Target, a DUF4254 domain-containing protein from Bacteroidota: MINVEKILIYQKQLVADWHEKLEATETILPWKYIEENHFYNFSLWHEEDVARIKNIDDARIVLAKRNIDRFNQNRNNAMERIDEWVLNFTEKNGQAGADAMMHSETPGMMIDRLSIMALKRYHMQEEVDRIDASPDHIAKCAGKVAVLDEQIKDLANTLKRILSELETGTLKFKVYRQFKMYNDPSLNPELYKRQQQSVE

Starting design, a 74-residue minibinder: QKRELEEKLEKLVAKYAEMFAAILERAAESSSSGSSGSPYFPESGDDSSDLFERAIRIVFKTFIRQVKRLLKKQ

Backbone model:
């Protein structure tokens, strides 16, 4: 199905590459969707840093907020596409058994968490690489890298087990499509109240 | 040229010796305090001695990288 070790290598390498040049190059499914999820997490990481600048002008703050909303929407869309691909793959290769357990965390959610951890690890390693920082600061950051490596390994092992059980039909999951109430005119009071006024 | 390289290398070694000492000092404090969970590694579920060893390895890899960069400028 999906090689989890390849996900770890791919996400780590992409963070490094995208700090030099940000470009999307993957065309093969599901790797295209894994790249897209990671791309929007990368973009979120750096846009959130911009939003925290105290002396930034208001126009840039508004732009940052709009970008963050757009990036989050696309990040979640990529997670759903990963999950849809996994479901389609398992259907073609066998149906879940009648007694298959429902798993609440989806492969897309786990891959998204791995993406965020790869970003955290990269930036924590940058702190370890700061020769001008105090020895105590570098020691703390090296410890945090070690903890992140442990957490990445544990999540990767869980994902590997989940994908194996999905492939054998002993586990199943559902894609819960994310919706935003304010994006639907029928669910946004600012929109339907204006429509009610115009009818009159 | 050679003397300048030796001075740069000596400064780098001294800096990283301080970093290793900082890690070892925190490991000793973690053992003697008897607290569950190190101040350095509060999120870990692993034995703290393993995490200090991993932290030392991470710093050592960084040191080797810095040495290689210094030598490449020759």

The site runs from Gln125 to Lys153 of the target and is mostly helical, with Ile131, Ala133 and Ser134 in a loop. The binder meets it with two helices and the loop between them. Below, residues numbered above 100 belong to the target and all others to the binder. Every structure and binding effect described here is computed, and none has been measured.

Each candidate is made from the current lead, the best design so far, and compared with it.

## Candidate 1

Q: What does E18Q, in the first helix, do to binding?

A: The prediction is essentially unchanged, so the starting design remains the lead. Gln18 rests against the target's Pro135 just as Glu18 does, suggesting that this contact needs no charge. Ala22 loses its own contact with that proline.

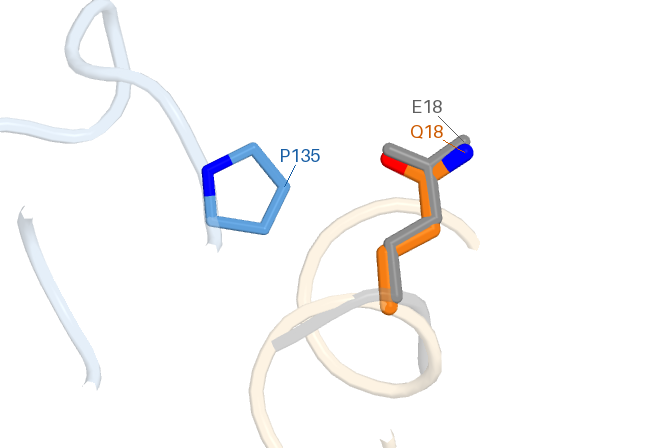
E18Q beside Pro135, with the old side chain in gray, the new one in orange and the target's residues in blue. In every panel, a dashed line is a polar contact in that particular model; only those that persist from model to model count as bonds in the text.

## Candidate 2

Q: How does T62S, in the second helix, fare?

A: It is predicted to strengthen binding and becomes the current lead. Thr62 hydrogen-bonds to the target's Gln125 and presses against Val128 and Asp129, whereas Ser62 hydrogen-bonds to Asp129. Ile58 also gains contact with Val128, and Gln66 with Ile131. Dropping threonine's methyl group may let the helix settle more snugly.

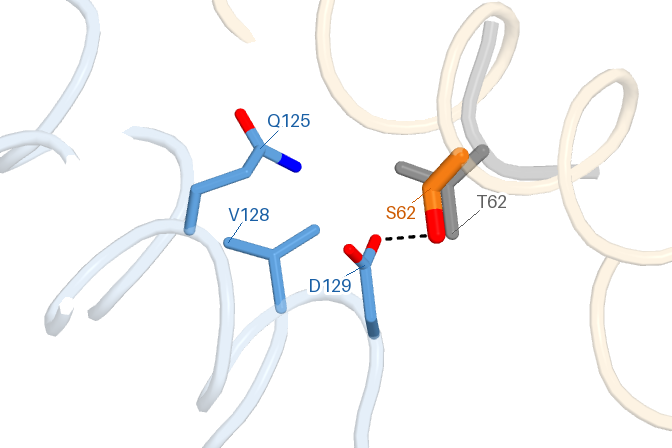
T62S with the target's Gln125, Val128 and Asp129.

## Candidate 3

Q: What follows from A55P, within the second helix?

A: This change is expected to hurt and is dropped. Ala55 lies against the target's Ala142, but with proline the binder cannot be placed reliably. Proline lacks the backbone NH needed for helical hydrogen bonding, so it probably distorts the helix.

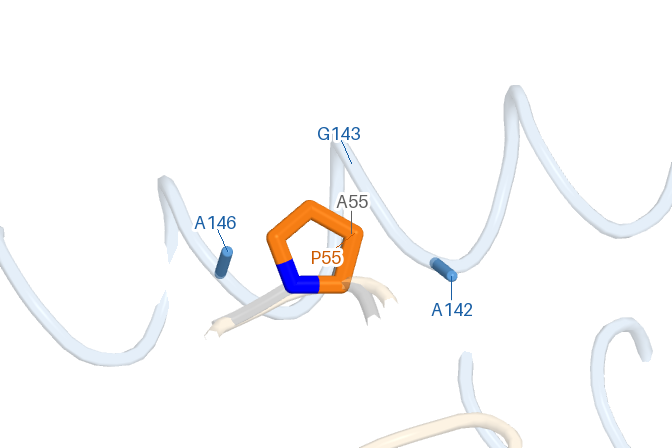
A55P near the target's Ala142, Gly143 and Ala146.

## Candidate 4

Q: What is the effect of Y40F, in the binder's loop?

A: It is computed to be neutral, and the lead keeps Tyr40. Tyrosine contacts the target's Lys140, while phenylalanine reaches both Lys140 and Ala139. The hydroxyl group appears dispensable.

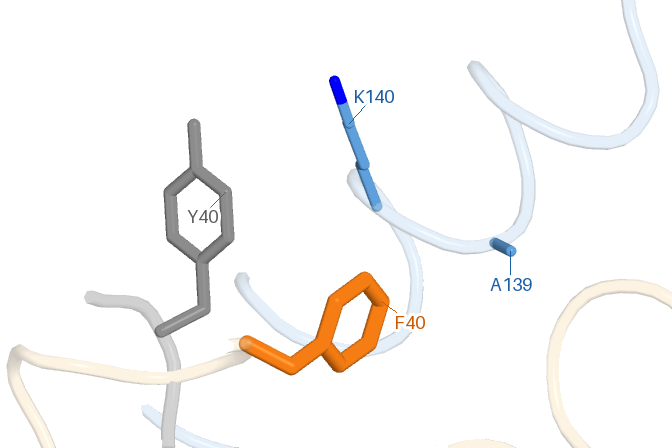
Y40F with the target's Ala139 and Lys140, the old binder superimposed on the new pose.

## Candidate 5

Q: How do Y40I in the loop and I58W in the second helix perform together?

A: The pair comes out far behind in the prediction and is discarded. In the lead, Tyr40 meets Lys140, and Ile58 nestles among the target's Val128, Ala142, Val145 and Ala146. The variant has no dependable pose. Tryptophan may overfill that nonpolar patch, although losing the ring at position 40 could also matter.

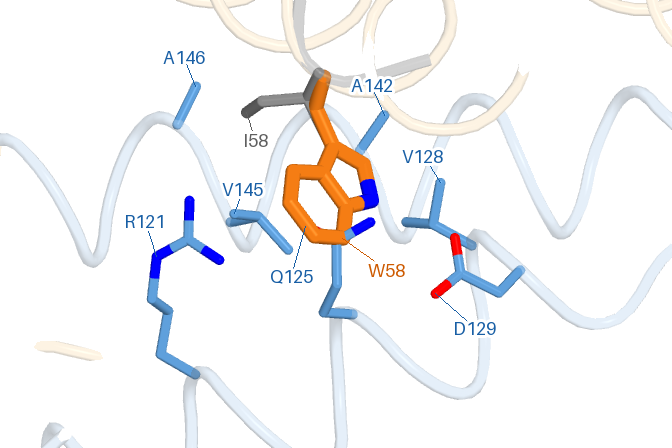
I58W among target residues including Val128, Ala142, Val145 and Ala146, overlaid on the earlier design's pose.

## Candidate 6

Q: What happens with E18D and A22E in the first helix, plus L51Q in the second?

A: Together they are predicted to weaken binding greatly, so none is kept. Glu18 and Ala22 lie against the target's Pro135 in the lead, and Leu51 against Ala146. The variant's placement is uncertain. Glu22 could be repelled by nearby Asp136, and Gln51 makes a nonpolar contact polar, but the effects cannot be separated.

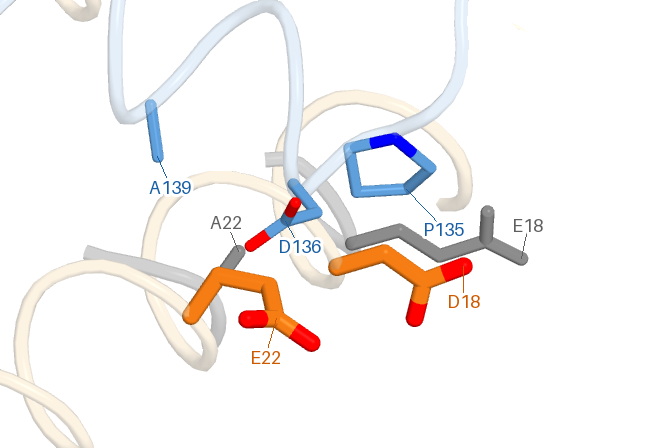
A22E and E18D near the target's Pro135, Asp136 and Ala139.

## Candidate 7

Q: How does the second helix respond to R54L with V59F?

A: The combination is computed to be strongly unfavorable, and the lead stands. Arg54 only grazes the target's Ala146 and Glu150, while Val59 brushes Val128, Ile138 and Ala142. No clear binding arrangement emerges for the variant. The phenyl ring may crowd the interface, or arginine may matter more than its light contacts suggest.

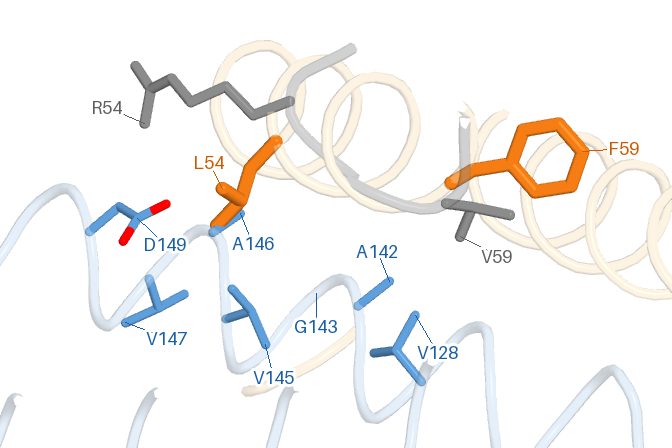
R54L and V59F near target residues including Val128, Ala142 and Ala146, overlaid on the earlier design's pose.

## Candidate 8

Q: What does I23M do in the first helix?

A: Predicted binding stays about level, and Ile23 is retained. Either side chain rests on the target's Ala139, though the variant loses the contact between Tyr40 and Lys140. This spot seems to accept nonpolar side chains of different shapes.

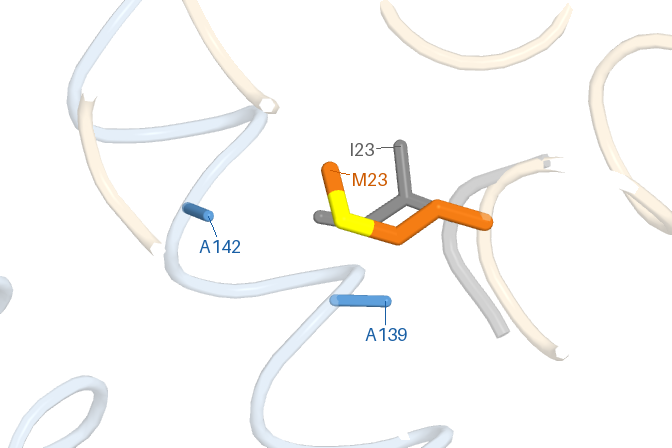
I23M beside the target's Ala139 and Ala142.

## Candidate 9

Q: What comes of pairing R54I with R65F in the second helix?

A: The pair is expected to hurt badly and is set aside. Arg65 forms a salt bridge with the target's Asp129, which phenylalanine cannot do, and Arg54 sits close to Ala146 and Glu150. The variant cannot be docked with confidence. Removing positive charge opposite these acidic residues is a plausible cause, with each change's share unknown.

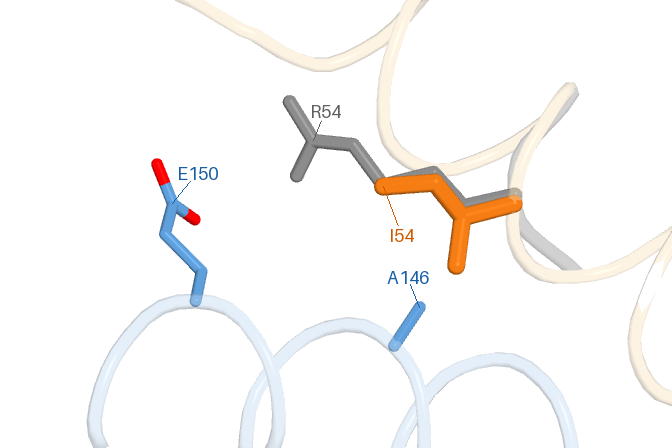
R54I near the target's Ala146 and Glu150.

## Candidate 10

Q: How does V59L, in the second helix, compare with the lead?

A: It roughly ties in the prediction, so Val59 stays. Valine lightly touches the target's Val128, Ile138 and Ala142, and leucine skims only Val128 and Ile138. The extra carbon apparently fits without adding useful packing.

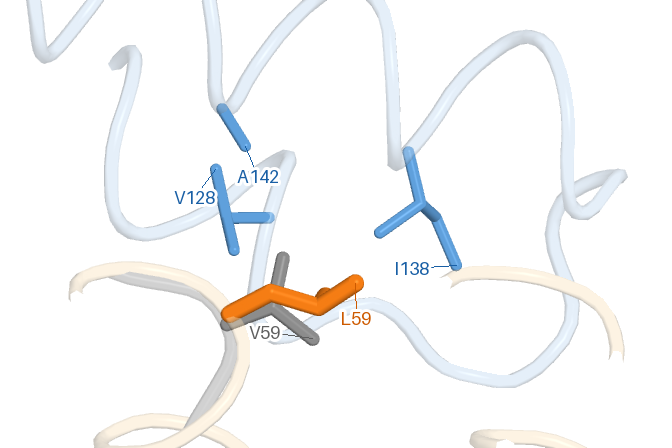
V59L with the target's Val128, Ile138 and Ala142.

## Candidate 11

Q: What results from F41E and E43D in the loop, with I58Y in the second helix?

A: The set is predicted to weaken binding sharply and is not adopted. In the lead, Phe41 covers the target's Gly143, Glu43 has no steady partner, and Ile58 occupies the patch around Val128 and Val145. The variant's pose is unresolved. Replacing a ring with a charge at 41 could be costly, as could a bulky ring at 58.

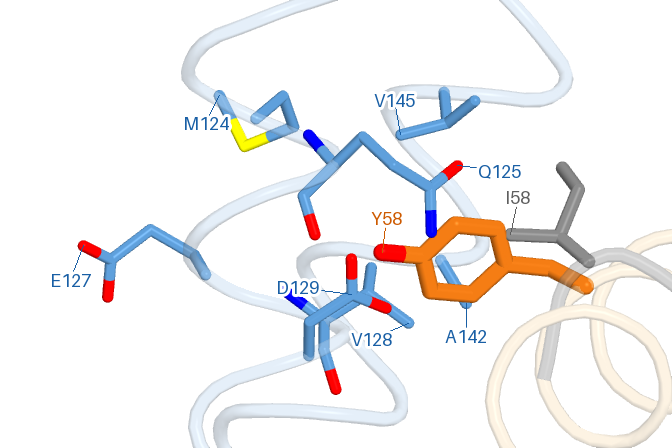
I58Y near target residues including Val128, Ala142 and Val145, overlaid on the earlier design's pose.

## Candidate 12

Q: What does R54V do on its own?

A: It comes out behind in the prediction, and Arg54 is kept. Arginine makes only glancing contact with the target's Ala146 and Glu150, yet the valine variant has no trustworthy pose. The contacts alone do not explain this. Arginine's reach, charge or greater suitability for a helix may contribute.

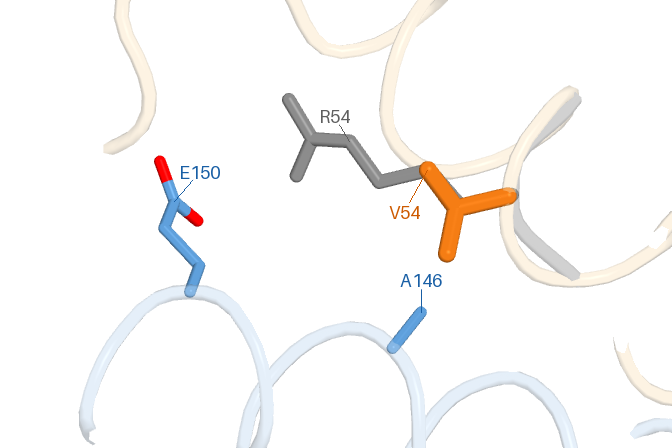
R54V near the target's Ala146 and Glu150.

## Candidate 13

Q: How do M19A in the first helix and Y40W in the loop fare?

A: The pair is computed to be strongly favorable, and both changes enter the current lead. Ala19 keeps methionine's contacts with the target's Pro135 and Ile138, while Trp40 adds Ala139 to tyrosine's contact with Lys140.

The first helix also finds new partners. Lys15 gains Pro135 and Ile138, and Tyr16 moves from Ile131 to Ile138. The salt bridge from Arg26 to Asp136 disappears, as does Gln66's contact with Ile131. A smaller residue 19 may let the helix approach more closely, but neither change is tested alone.

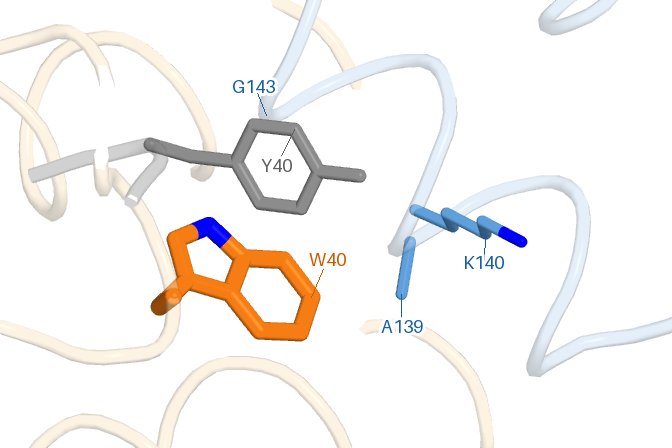
Y40W with the target's Ala139, Lys140 and Gly143, the old binder superimposed on the new pose.

## Candidate 14

Q: What is the effect of E43Q, in the loop?

A: It is expected to make little difference, and the lead keeps Glu43. Glutamate just brushes the target's Val147 and Gln151, and glutamine makes no lasting contact. In this design there seems to be little to lose at that position.

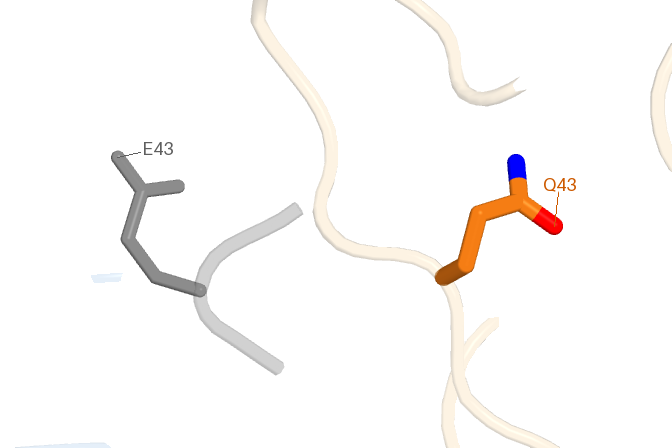
E43Q, with the old binder superimposed on the new pose and no target residue near enough to draw.

## Candidate 15

Q: What happens when R54M, I58W and V59Y all enter the second helix?

A: The trio falls far behind in the prediction and is dropped. In the lead, Arg54 lies near the target's like-charged Lys153, Ile58 fills its nonpolar patch, and Val59 contacts Ile138. The variant yields no convincing pose. Any relief of charge repulsion is evidently outweighed, perhaps because adjacent large rings hold the helix away from the target.

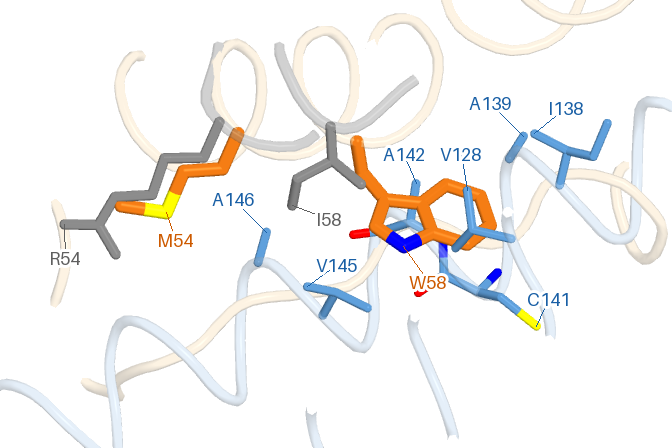
I58W and R54M with target residues including Val128, Ala142, Val145 and Ala146, overlaid on the earlier design's pose.

## Candidate 16

Q: How do K15L and A22I in the first helix perform with W40F in the loop?

A: They are predicted to strengthen binding, and all are carried into the current lead. Leu15 gives up lysine's hydrogen bonds to the backbone of the target's Ile131 and Ala133, and lies against Ile131, Pro135 and Ile138. Where Ala22 only skims Asp136 and Ala139, Ile22 packs against them and Pro135. Phe40 keeps tryptophan's contact with Ala139 but loses Lys140.

Elsewhere, Tyr16 gains a hydrogen bond to the Val128 backbone, Glu43 forms a salt bridge with Lys144, and Ser44 meets Val147, while Val59 loses Ile138. Better nonpolar coverage around Pro135 may explain the gain, though no single change can be credited.

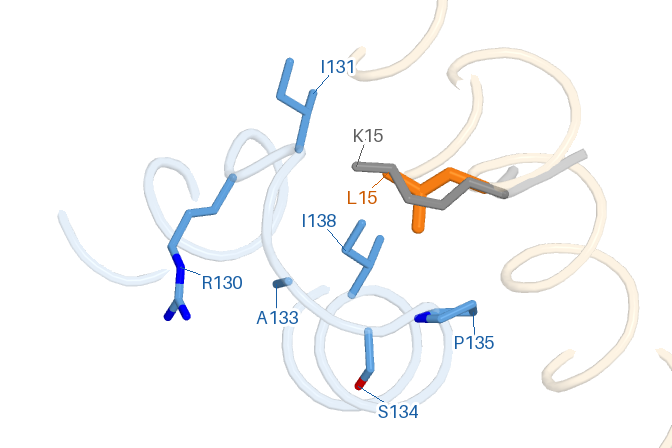
K15L with target residues including Ile131, Ala133, Pro135 and Ile138.

## Candidate 17

Q: What follows from E18L in the first helix, with L51K and A55E in the second?

A: This set is computed to be very unfavorable, so the lead is unchanged. Leu18 touches the target's Pro135 as glutamate does. Leu51 packs against Ala146, Val147 and Glu150, but Lys51 only grazes Gly143, Ala146 and Val147. Glu55 presses on Gly143, where alanine makes light contact.

Tyr16, Phe40 and Phe41 lose their contacts with Ile138, Ala139 and Gly143, respectively. Charged side chains probably suit this nonpolar face poorly, although the changes are not isolated.

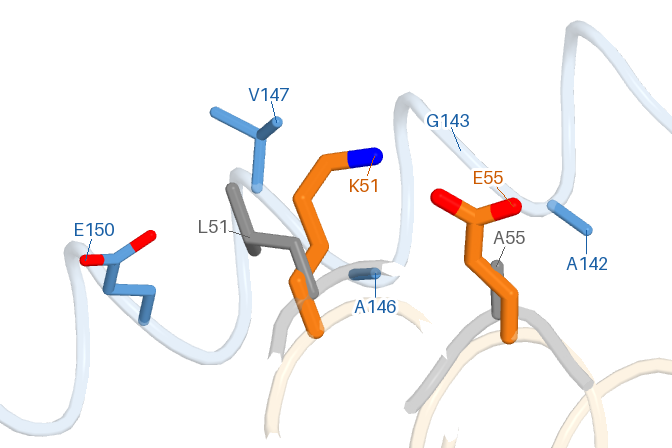
L51K and A55E near the target's Ala142, Gly143, Ala146, Val147 and Glu150.

## Candidate 18

Q: How does P42Y in the loop fare with I58W and R65N in the second helix?

A: The combination is expected to hurt severely and is not kept. Pro42 has no regular target partner, but Ile58 sits in the Val128 patch and Arg65 pairs with Asp129. The prediction cannot settle on a placement for the variant. Crowding at 58, the missing charge at 65 and an altered loop shape are all possible causes.

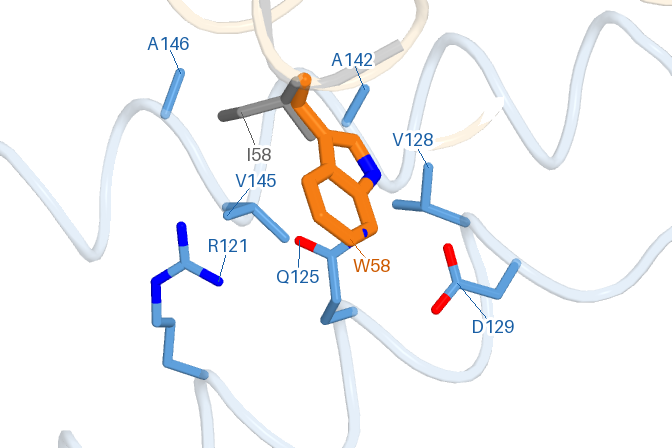
I58W near target residues including Val128, Asp129, Ala142 and Val145, overlaid on the earlier design's pose.

## The resulting design

Candidate 16 is the best overall, with K15L, M19A, A22I, Y40F and T62S relative to the start. It comes out far ahead of the starting design in the prediction, and its interface is modelled with confidence.

Its sequence: QKRELEEKLEKLVALYAEAFAIILERAAESSSSGSSGSPFFPESGDDSSDLFERAIRIVFKSFIRQVKRLLKKQ

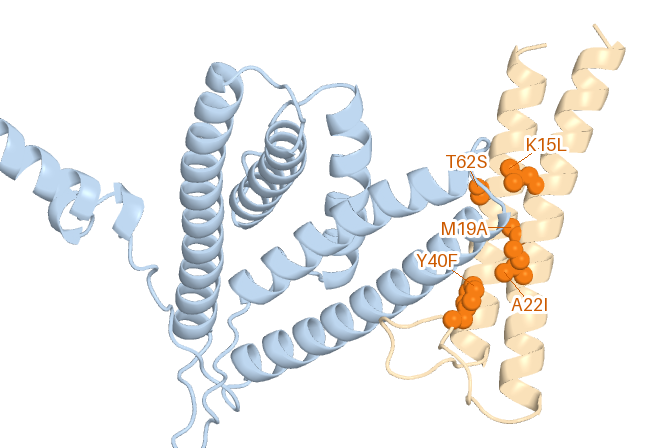
The final complex, with the target in pale blue, the binder in pale orange and side chains that differ from the start as orange spheres.

## What this target wants

The predictions favor nonpolar coverage of the target's Ile131, Pro135, Ile138 and Ala139. The binder's first helix supplies it through Leu12, Leu15, Tyr16, a small Ala19, Ile22 and Ile23. In the loop, they favor aromatic rings at 40 and 41, over Ala139 and Gly143.

On the second helix, they favor Leu51 against Ala146 and Val147, a small Ala55, and medium aliphatic side chains at 58 and 59, with Ile58 among Val128, Ala142, Val145 and Ala146. The target's Asp129 anchors the polar contacts, pairing with Ser62, Arg65 and, through its backbone, Gln66. Arginine is preferred at 54, for unclear reasons. Conservative changes at 18, 23, 40, 43 and 59 are computed to matter little.

The clearest things to avoid are proline at 55 and valine at 54, each predicted to weaken binding by itself. Large rings at 58 or 59, polar or charged replacements at 22, 41, 51 or 55, and loss of Arg65 also look unfavorable, though that evidence comes only from combined changes.